A tyrosine on a β-strand, flanked in sequence by charged residues and lying near an acidic helix, was the landmark of this binding site. It belonged to a DUF7529 family protein from Halovivax, and the binder set against it was a nanobody (VHH). All structures and binding effects described here were computed, and none was measured.

Target sequence: MTTDRGPDDEPSADGGPDDSSPWAELLADAESIADEYRADGWTVERLRTRDVAPWRTDEEPAGDDAAGGFLTLVGDESFDEIEARVAEGTFASAEVYRRRVGDAVLAIAVELDAPTETAVVVPLYYRPEEARAALDAAGAAGELQVRVRPEGRDDWLTFVHDDPELFEPDDPR

Starting nanobody: DVQLQASGGGSVQAGGSLRLSCVASQNIERFYGMGWYRQVPGSQRERVALIFYELISYAGSVEGRFTISRDNAKNSIYLQMNNLKPEDSAVYYCRAKNDNSYWGQGTQVTVSS

Modelled complex:
Amino acid sequence: MTTDRGPDDEPSADGGPDDSSPWAELLADAESIADEYRADGWTVERLRTRDVAPWRTDEEPAGDDAAGGFLTLVGDESFDEIEARVAEGTFASAEVYRRRVGDAVLAIAVELDAPTETAVVVPLYYRPEEARAALDAAGAAGELQVRVRPEGRDDWLTFVHDDPELFEPDDPR
Amino acid sequence: DVQLQASGGGSVQAGGSLRLSCVASQNIERFYGMGWYRQVPGSQRERVALIFYELISYAGSVEGRFTISRDNAKNSIYLQMNNLKPEDSAVYYCRAKNDNSYWGQGTQVTVSS
């Protein structure tokens, strides 16, 4: 069977096609991270990521209006819940967890708002080769954008990361 | 009872390197989280580097300069710190996590310009 959303190429939006896949493992780890924050008294929303694509502006004058990062896709109801959850916060800090699996990077962006003790946990995946232009645009801008959008309408939320280098793949040492 | 023994701190000039070690008294495979935190007097501890299951996370200020690693056979984790800067000066603590959280005693790192 051939699909556009195989586990090696693209994760499934509803938690993956295979419970033993690297994506399923990442989602379980994301829930464990969320539980760590909940144990510390935080309100935590874990995104049900259905798709991830690298993203950058179509216009890329040097250092002028460059923007880059990732566009994540969620269901409409999940988007409404996230939008309501983040309404009172600025989410000025974040943590990034990552591992390399073959030619892909699996990552979790943890968006944090300390004043409201609210966290949004964003599972991501990308191939560095396919994300190169987006990562370069983010590096030039000095910030990386994680955008979350609903499947059924033209809307989105943006989380801004001040350390785009945290999304670069690890080098062996 | 779990004990964590941190070592390898010291004084170094800016641009230098240090390697911290943390040895656990028990098999470290029982912990899903292990890593390093640091604290400057008057501030909260900040995460420096963490192994969480198979994931690795670094603070943005150390990315590319510090490397965390794990050696199950030696019940140890390490923090290789390269290109040290004066702002890296702090007491460094190792931590191990399962149902409980365990902290080692700190080791002082001092970087002079």
């Amino acid at each position: 069977m051939t699909t556009d959303r195989g586990p090696d190429d693209e994760p499934s939006a509803d938690g993956g096609p295979d419970d033993s896949s690297p994506w399923a493992e990442l989602l379980a780890d994301a829930e464990s991270i969320a539980d760590e924050y909940r144990a510390d008294g935080w309100t935590v929303e874990r995104l049900r990521t259905r798709d991830v694509a690298p993203w950058r502006t179509d216009e890329e004058p040097a250092g002028d209006d460059a923007a880059g990062g990732f566009l994540t896709l969620v269901g409409d109801e999940s988007f409404d819940e996230i939008e309501a959850r983040v309404a009172e916060g600025t989410f000025a800090s974040a943590e990034v967890y990552r591992r390399r699996v073959g030619d892909a990077v699996l990552a979790i962006a943890v968006e944090l708002d300390a004043p409201t003790e609210t966290a949004v946990v964003v599972p991501l995946y990308y191939r560095p080769e396919e994300a190169r232009a987006a990562l370069d645009a983010a590096g030039a801008a000095g910030e990386l954008q994680v955008r979350v959008r609903p499947e059924g309408r033209d809307d989105w939320l943006t989380f801004v990361h001040d350390d785009p280098e945290l999304f670069e793949p690890d080098d062996p040492r | 009872d779990v004990q964590l023994q941190a070592s390898g701190g010291g004084s170094v000039q800016a641009g230098g390197s240090l390697r911290l070690s943390c040895v656990a008294s028990q098999n470290i495979e029982r912990f899903y989280g292990m890593g390093w935190y640091r604290q400057v007097p008057g501030s909260q501890r900040e995460r420096v580097a963490l192994i969480f299951y198979e994931l690795i996370s670094y603070a943005g200020s150390v990315e590319g300069r510090f490397t965390i690693s794990r050696d199950n056979a030696k019940n140890s984790i390490y923090l290789q710190m390269n290109n040290l800067k004066p702002e890296d000066s702090a007491v460094y603590y190792c931590r191990a996590k399962n149902d409980n959280s365990y902290w080692g005693q700190g080791t002082q790192v001092t970087v002079s310009s």

Residues are numbered sequentially along each chain, not by an antibody scheme. In the starting model, CDR2 residues L50, F52, L55 and S57 gathered around that tyrosine, target Y97, while binder I56 made a backbone hydrogen bond with target R98. Along the helix, binder Y53 touched target D29, and binder Y32 and K97 met target E36. The framework added salt bridges, from R47 to target E95 and from E63 to target R98. Each variant was made from, and compared with, the working design, meaning the best one so far.

## Variant 1: Y32W/K97I

Combining Y32W in CDR1 with K97I in CDR3 sent computed binding sharply down. Both original residues had engaged target E36, the tyrosine through a hydrogen bond and the lysine through a salt bridge. The variant could not be placed reliably on the target. Surrounding a carboxylate with more hydrophobic groups was a plausible cause, as was the bulk of tryptophan, but the two mutations could not be judged separately.

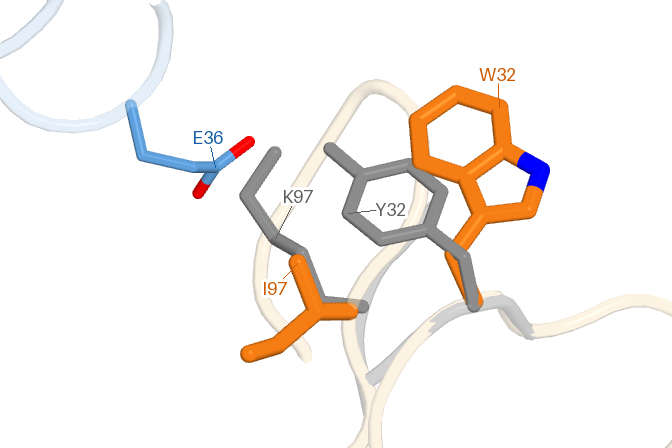
Y32W/K97I laid onto the earlier design's pose near target E36, with old side chains gray, new ones orange and the target residue blue. Here and below, any dashes link polar atoms that lie close in one sampled model; only those that persist from model to model count as bonds in the text.

## Variant 2: L55M

With L55M in CDR2, computed binding went down steeply. The leucine had sat between the target's helix and strand, touching L26 and D29 on one and Y97, R98 and R99 on the other. Methionine gave no dependable model of the complex. It is also hydrophobic, but longer, unbranched and more flexible, which suggested that this spot selected for shape.

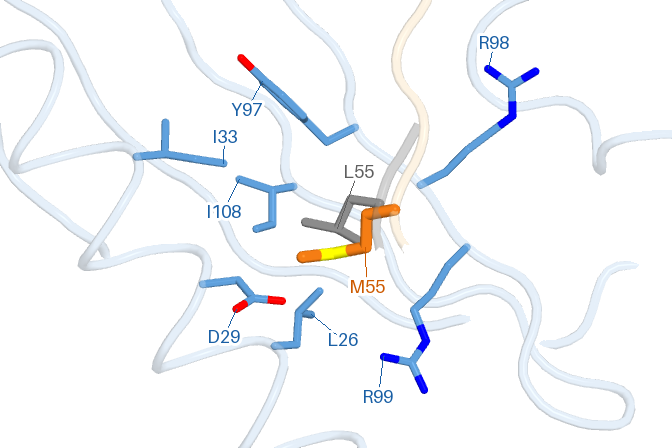
L55M overlaid on the earlier pose, among target L26, D29, I33, Y97, R98, R99 and I108.

## Variant 3: S101D

The CDR3 mutation S101D left computed binding about level and was not kept. Neither serine nor aspartate touched the target consistently. Elsewhere, binder K97 lost its salt bridge to target E36, hinting that this bridge was not essential by itself.

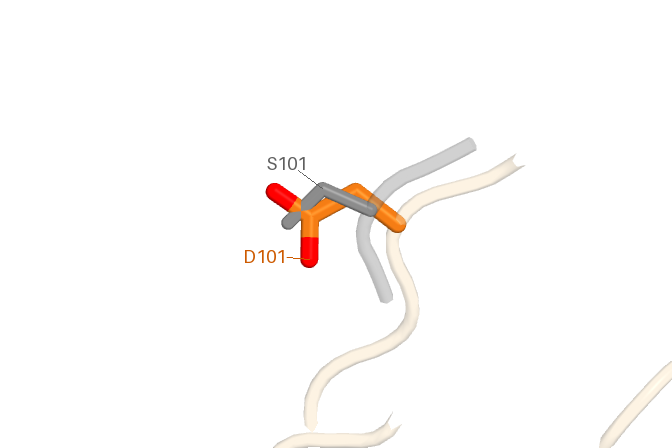
S101D, with no target residue close enough to be drawn.

## Variant 4: Y53L/S57W

Computed binding fell a long way with the CDR2 pair Y53L/S57W. Binder Y53 had rested against target D29, while S57 had touched target Y97 and hydrogen-bonded to the backbone of target V96. No trustworthy arrangement emerged for the variant. Tryptophan may have been too large so near the strand, and leucine offered little to an aspartate, so either could have contributed.

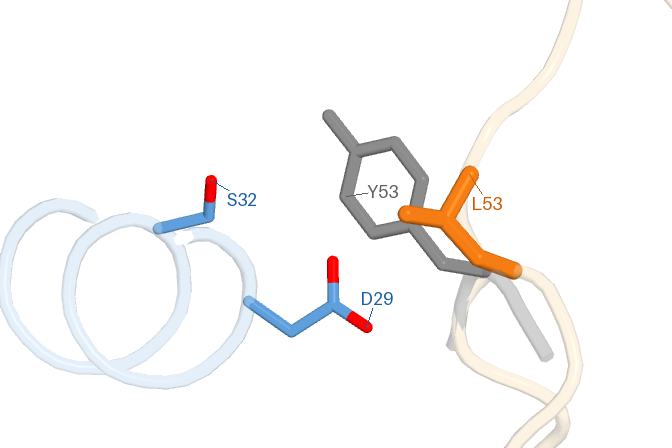
Y53L superimposed on the earlier pose, beside target D29 and S32.

## Variant 5: R30N

With R30N in CDR1, computed binding went up, and this variant replaced the starting nanobody as the working design. Neither the arginine nor the asparagine had a lasting contact with the target, so the contacts did not explain the gain.

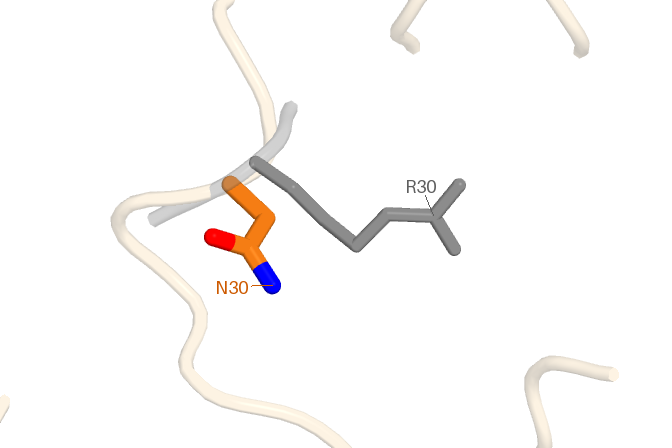
R30N, with no target residue within drawing distance.

## Variant 6: I28T/Y53N

Pairing I28T in CDR1 with Y53N in CDR2 raised computed binding, and both mutations were carried forward. Position 28 had no regular target partner before or after. At position 53, asparagine kept the contact with target D29 and added a hydrogen bond, a natural pairing of an amide donor with a carboxylate. Binder F52 also came against target D29, and binder K97 gained close contact with target E36. A better fit along the helix was a reasonable inference, although neither mutation was tested alone.

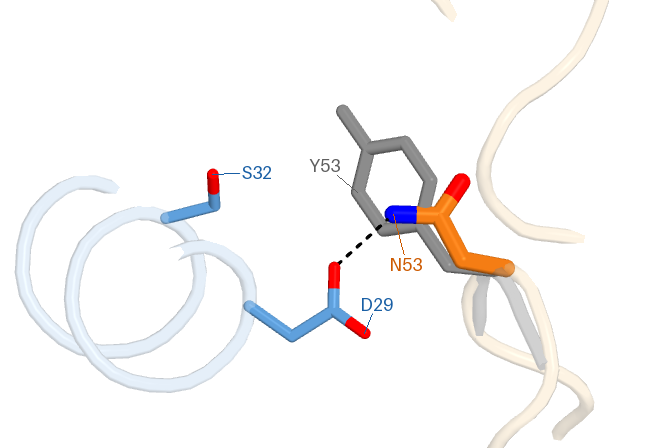
Y53N beside target D29 and S32.

## Variant 7: L55A

Shortening the CDR2 leucine with L55A drove computed binding far down. The leucine had reached from target L26 and D29 across to Y97, R98 and R99, and with alanine the nanobody's placement became uncertain. A methyl group probably could not fill that space. Together with L55M, this pointed to a need for both the volume and the shape of leucine.

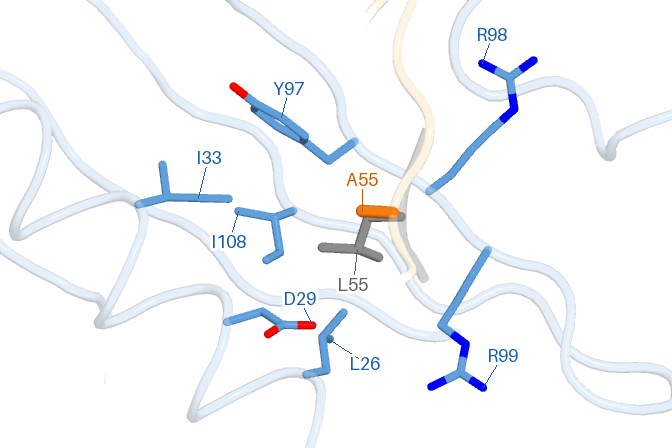
L55A laid onto the earlier pose, with target L26, D29, I33, Y97, R98, R99 and I108.

## Variant 8: G33L

Computed binding went up with G33L in CDR1, which joined the working design. Neither residue was in steady touch with the target, leaving the gain without a direct explanation. Leucine restricts the backbone more than glycine and might have steadied the nanobody next to its Y32, but that remained conjecture.

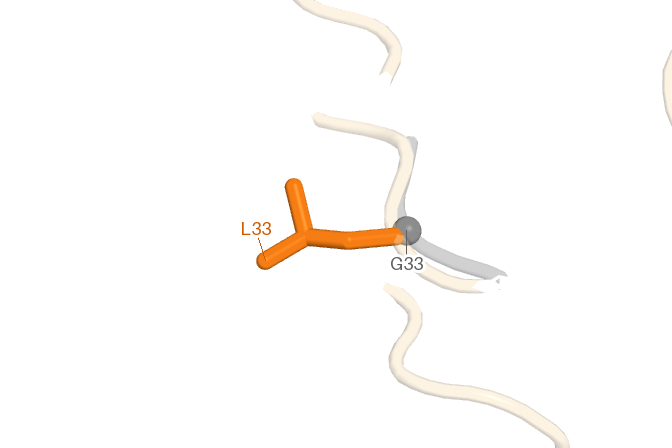
G33L, with no target residue near enough to show.

## Variant 9: E54W

The CDR2 mutation E54W brought computed binding down. Glutamate had lain against target R99. Tryptophan kept that contact, reached target E25 and L26, and formed a hydrogen bond with E25. The wider footprint thus did not make a better design. Losing a negative charge near the arginine may have outweighed it, although E54 had shown no salt bridge there.

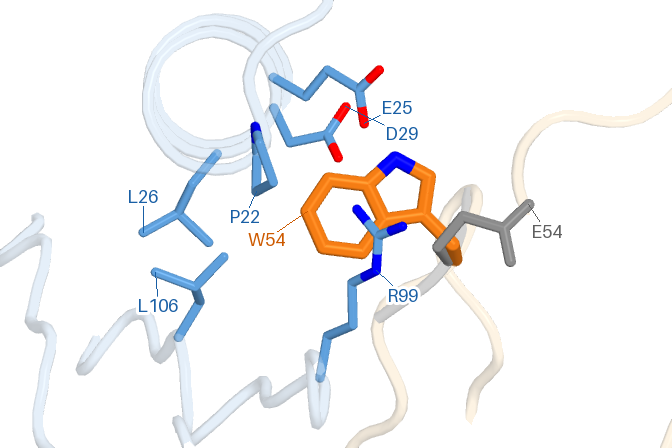
E54W among target P22, E25, L26, D29, R99 and L106.

## Variant 10: D99S

After D99S in CDR3, computed binding was essentially unchanged, and the working design kept its aspartate. Neither side chain held a persistent contact with the target, consistent with a position that contributed little to the interface.

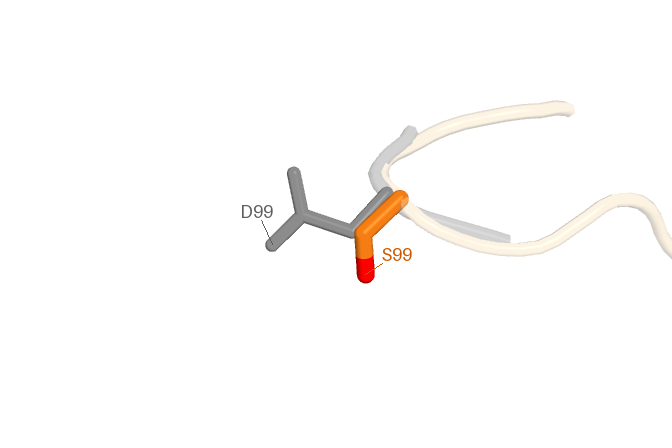
Binder mutation D99S, with no target residue close enough to appear.

## Variant 11: E54L/L55I

Changing neighbouring CDR2 residues with E54L/L55I lowered computed binding greatly. Both had touched target R99, with L55 also spanning helix and strand, and the variant found no well-defined position. Isoleucine matches leucine in size but branches closer to the backbone, so it may have fitted poorly. The charge at position 54 disappeared at the same time, however, and could have shared the blame.

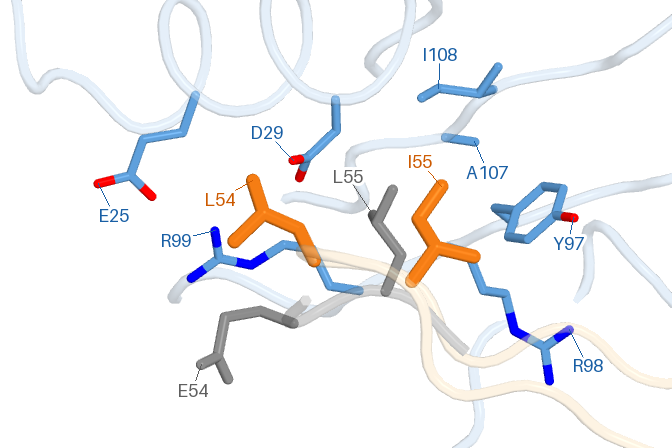
E54L/L55I overlaid on the earlier pose, near target E25, D29, Y97, R98, R99, A107 and I108.

## Variant 12: E54Y

Computed binding went down with E54Y. Tyrosine lay against target R99, as glutamate had, and gained no new partner. Since the contact survived while the charge did not, the result supported the inference that an acidic side chain suited this spot better than an aromatic ring.

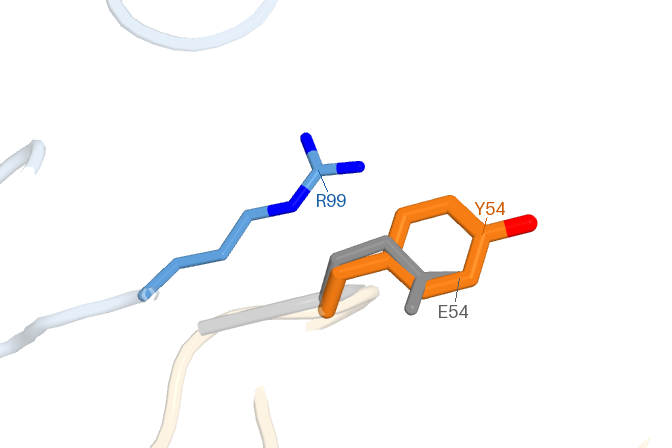
E54Y next to target R99.

## Variant 13: Y32F

Removing a hydroxyl from CDR1 with Y32F made no appreciable difference to computed binding, so tyrosine stayed. Phenylalanine lost the hydrogen bond to target E36 but still leaned on that residue. The bond therefore seemed to add little, perhaps because water can satisfy an exposed carboxylate about as well.

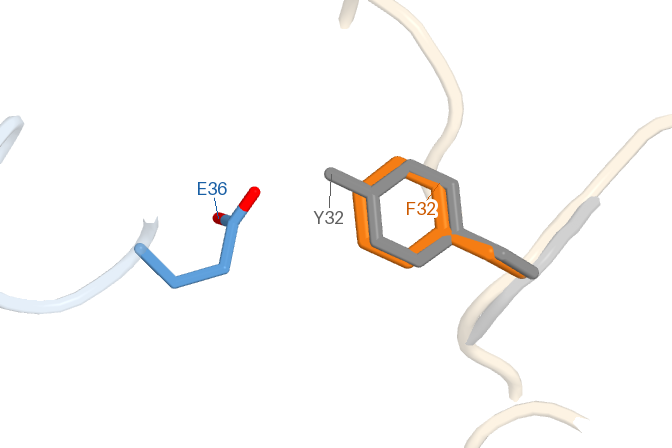
Y32F next to target E36.

## Variant 14: I56Y

Computed binding held about steady with I56Y in CDR2, which was not adopted. Both residues made the same backbone-to-backbone hydrogen bond with target R98. Such a bond uses no side-chain atoms, which probably explained why a quite different shape was tolerated.

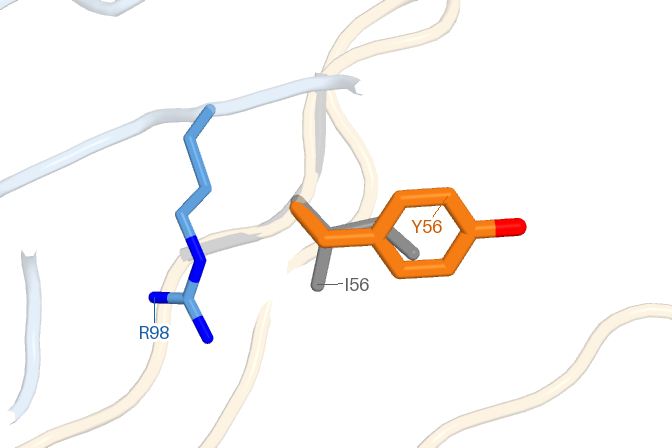
I56Y alongside target R98.

## Variant 15: S57V

One residue further along CDR2, S57V caused a large drop in computed binding. Serine had hydrogen-bonded to the backbone of target V96 and touched Y97, whereas valine yielded no reliable complex. Valine is bulkier and lacks the hydroxyl, as was true of tryptophan in variant 4. Crowding, loss of the bond, or both could have been responsible.

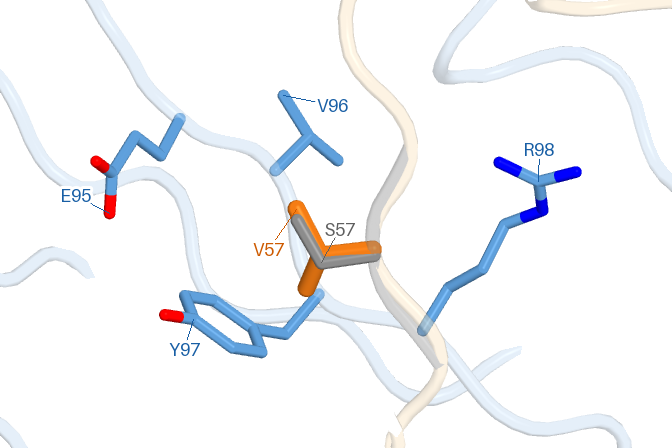
S57V superimposed on the earlier pose, along target E95, V96, Y97 and R98.

## Variant 16: N53R/E54S

With N53R/E54S in CDR2, computed binding went down. Arginine replaced asparagine's hydrogen bond to target D29 with a salt bridge and added a hydrogen bond to target S32. Serine stayed against target R99 and hydrogen-bonded to it. These seemingly favorable contacts did not explain the decline. Losing the charge at position 54 would fit the earlier variants, but immobilizing a long arginine might also have carried a cost.

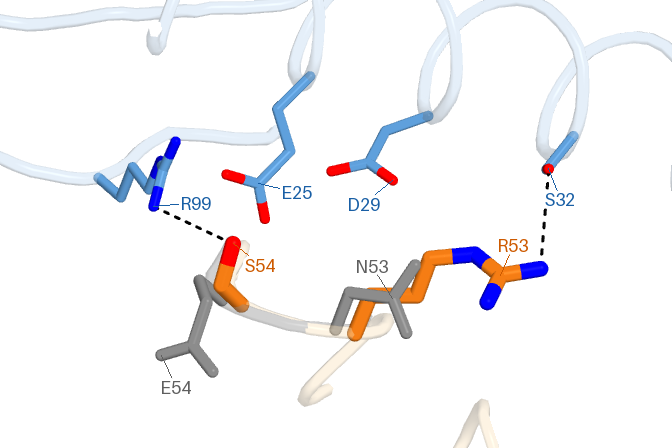
N53R/E54S with target E25, D29, S32 and R99.

## Variant 17: L55K/I56R

The CDR2 pair L55K/I56R took computed binding down by a wide margin. Leucine had nestled between helix and strand, and I56 had bonded to the backbone of target R98, but the variant's position was too uncertain to assign contacts. It probably suffered from placing a charge in leucine's space, and possibly from repulsion by target R98 and R99.

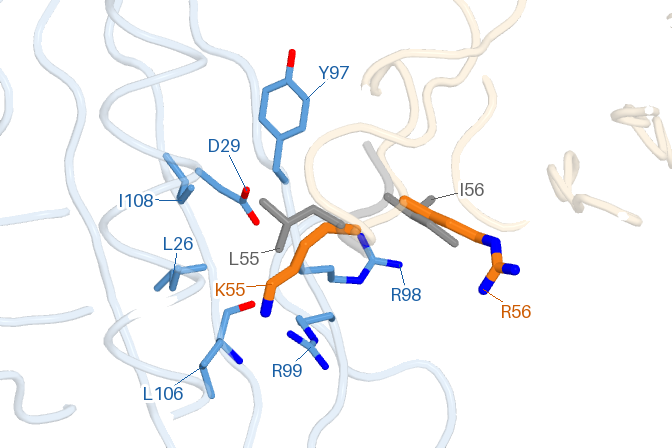
L55K/I56R laid onto the earlier pose, among target L26, D29, Y97, R98, R99, L106 and I108.

## The resulting design

The best design was variant 8, which carried I28T/R30N/G33L/Y53N. Its computed binding stood far above that of the starting nanobody, and its interface was predicted with confidence.

Final nanobody: DVQLQASGGGSVQAGGSLRLSCVASQNTENFYLMGWYRQVPGSQRERVALIFNELISYAGSVEGRFTISRDNAKNSIYLQMNNLKPEDSAVYYCRAKNDNSYWGQGTQVTVSS

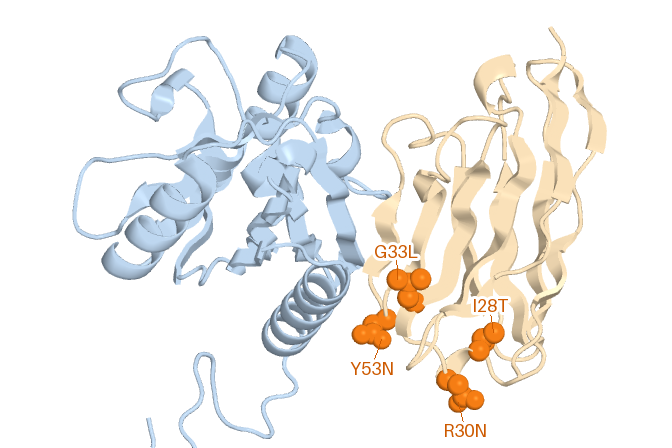
The whole final complex, with the target pale blue, the binder pale orange and the side chains that differ from the start as orange spheres.

## What the predictions favored

The predictions favored a binder whose CDR2 bridged the target's helix and the strand around Y97. The clearest preferences were for leucine at binder position 55, where even methionine was poorly tolerated, and a small hydrogen-bonding serine at 57. Glutamate was preferred at 54, beside target R99, and asparagine at 53 supplied a hydrogen bond to target D29, though its benefit was never separated from I28T. Position 56 bonded through its backbone and accepted either isoleucine or tyrosine.

Around this core, binder F52 lay against both helix and strand, and R47 and E63 paired with target E95 and R98, but these positions were never varied. At target E36, either the hydrogen bond from binder Y32 or the salt bridge from K97 appeared dispensable, while Y32W/K97I was strongly disfavored. In CDR1, N30 and L33 improved predicted binding without any stable contact of their own.

The changes to avoid, by these predictions, were reshaping, shrinking or charging binder L55, replacing S57 with a larger hydrophobic residue, and trading E54 for an aromatic side chain, even one that touched more of the target.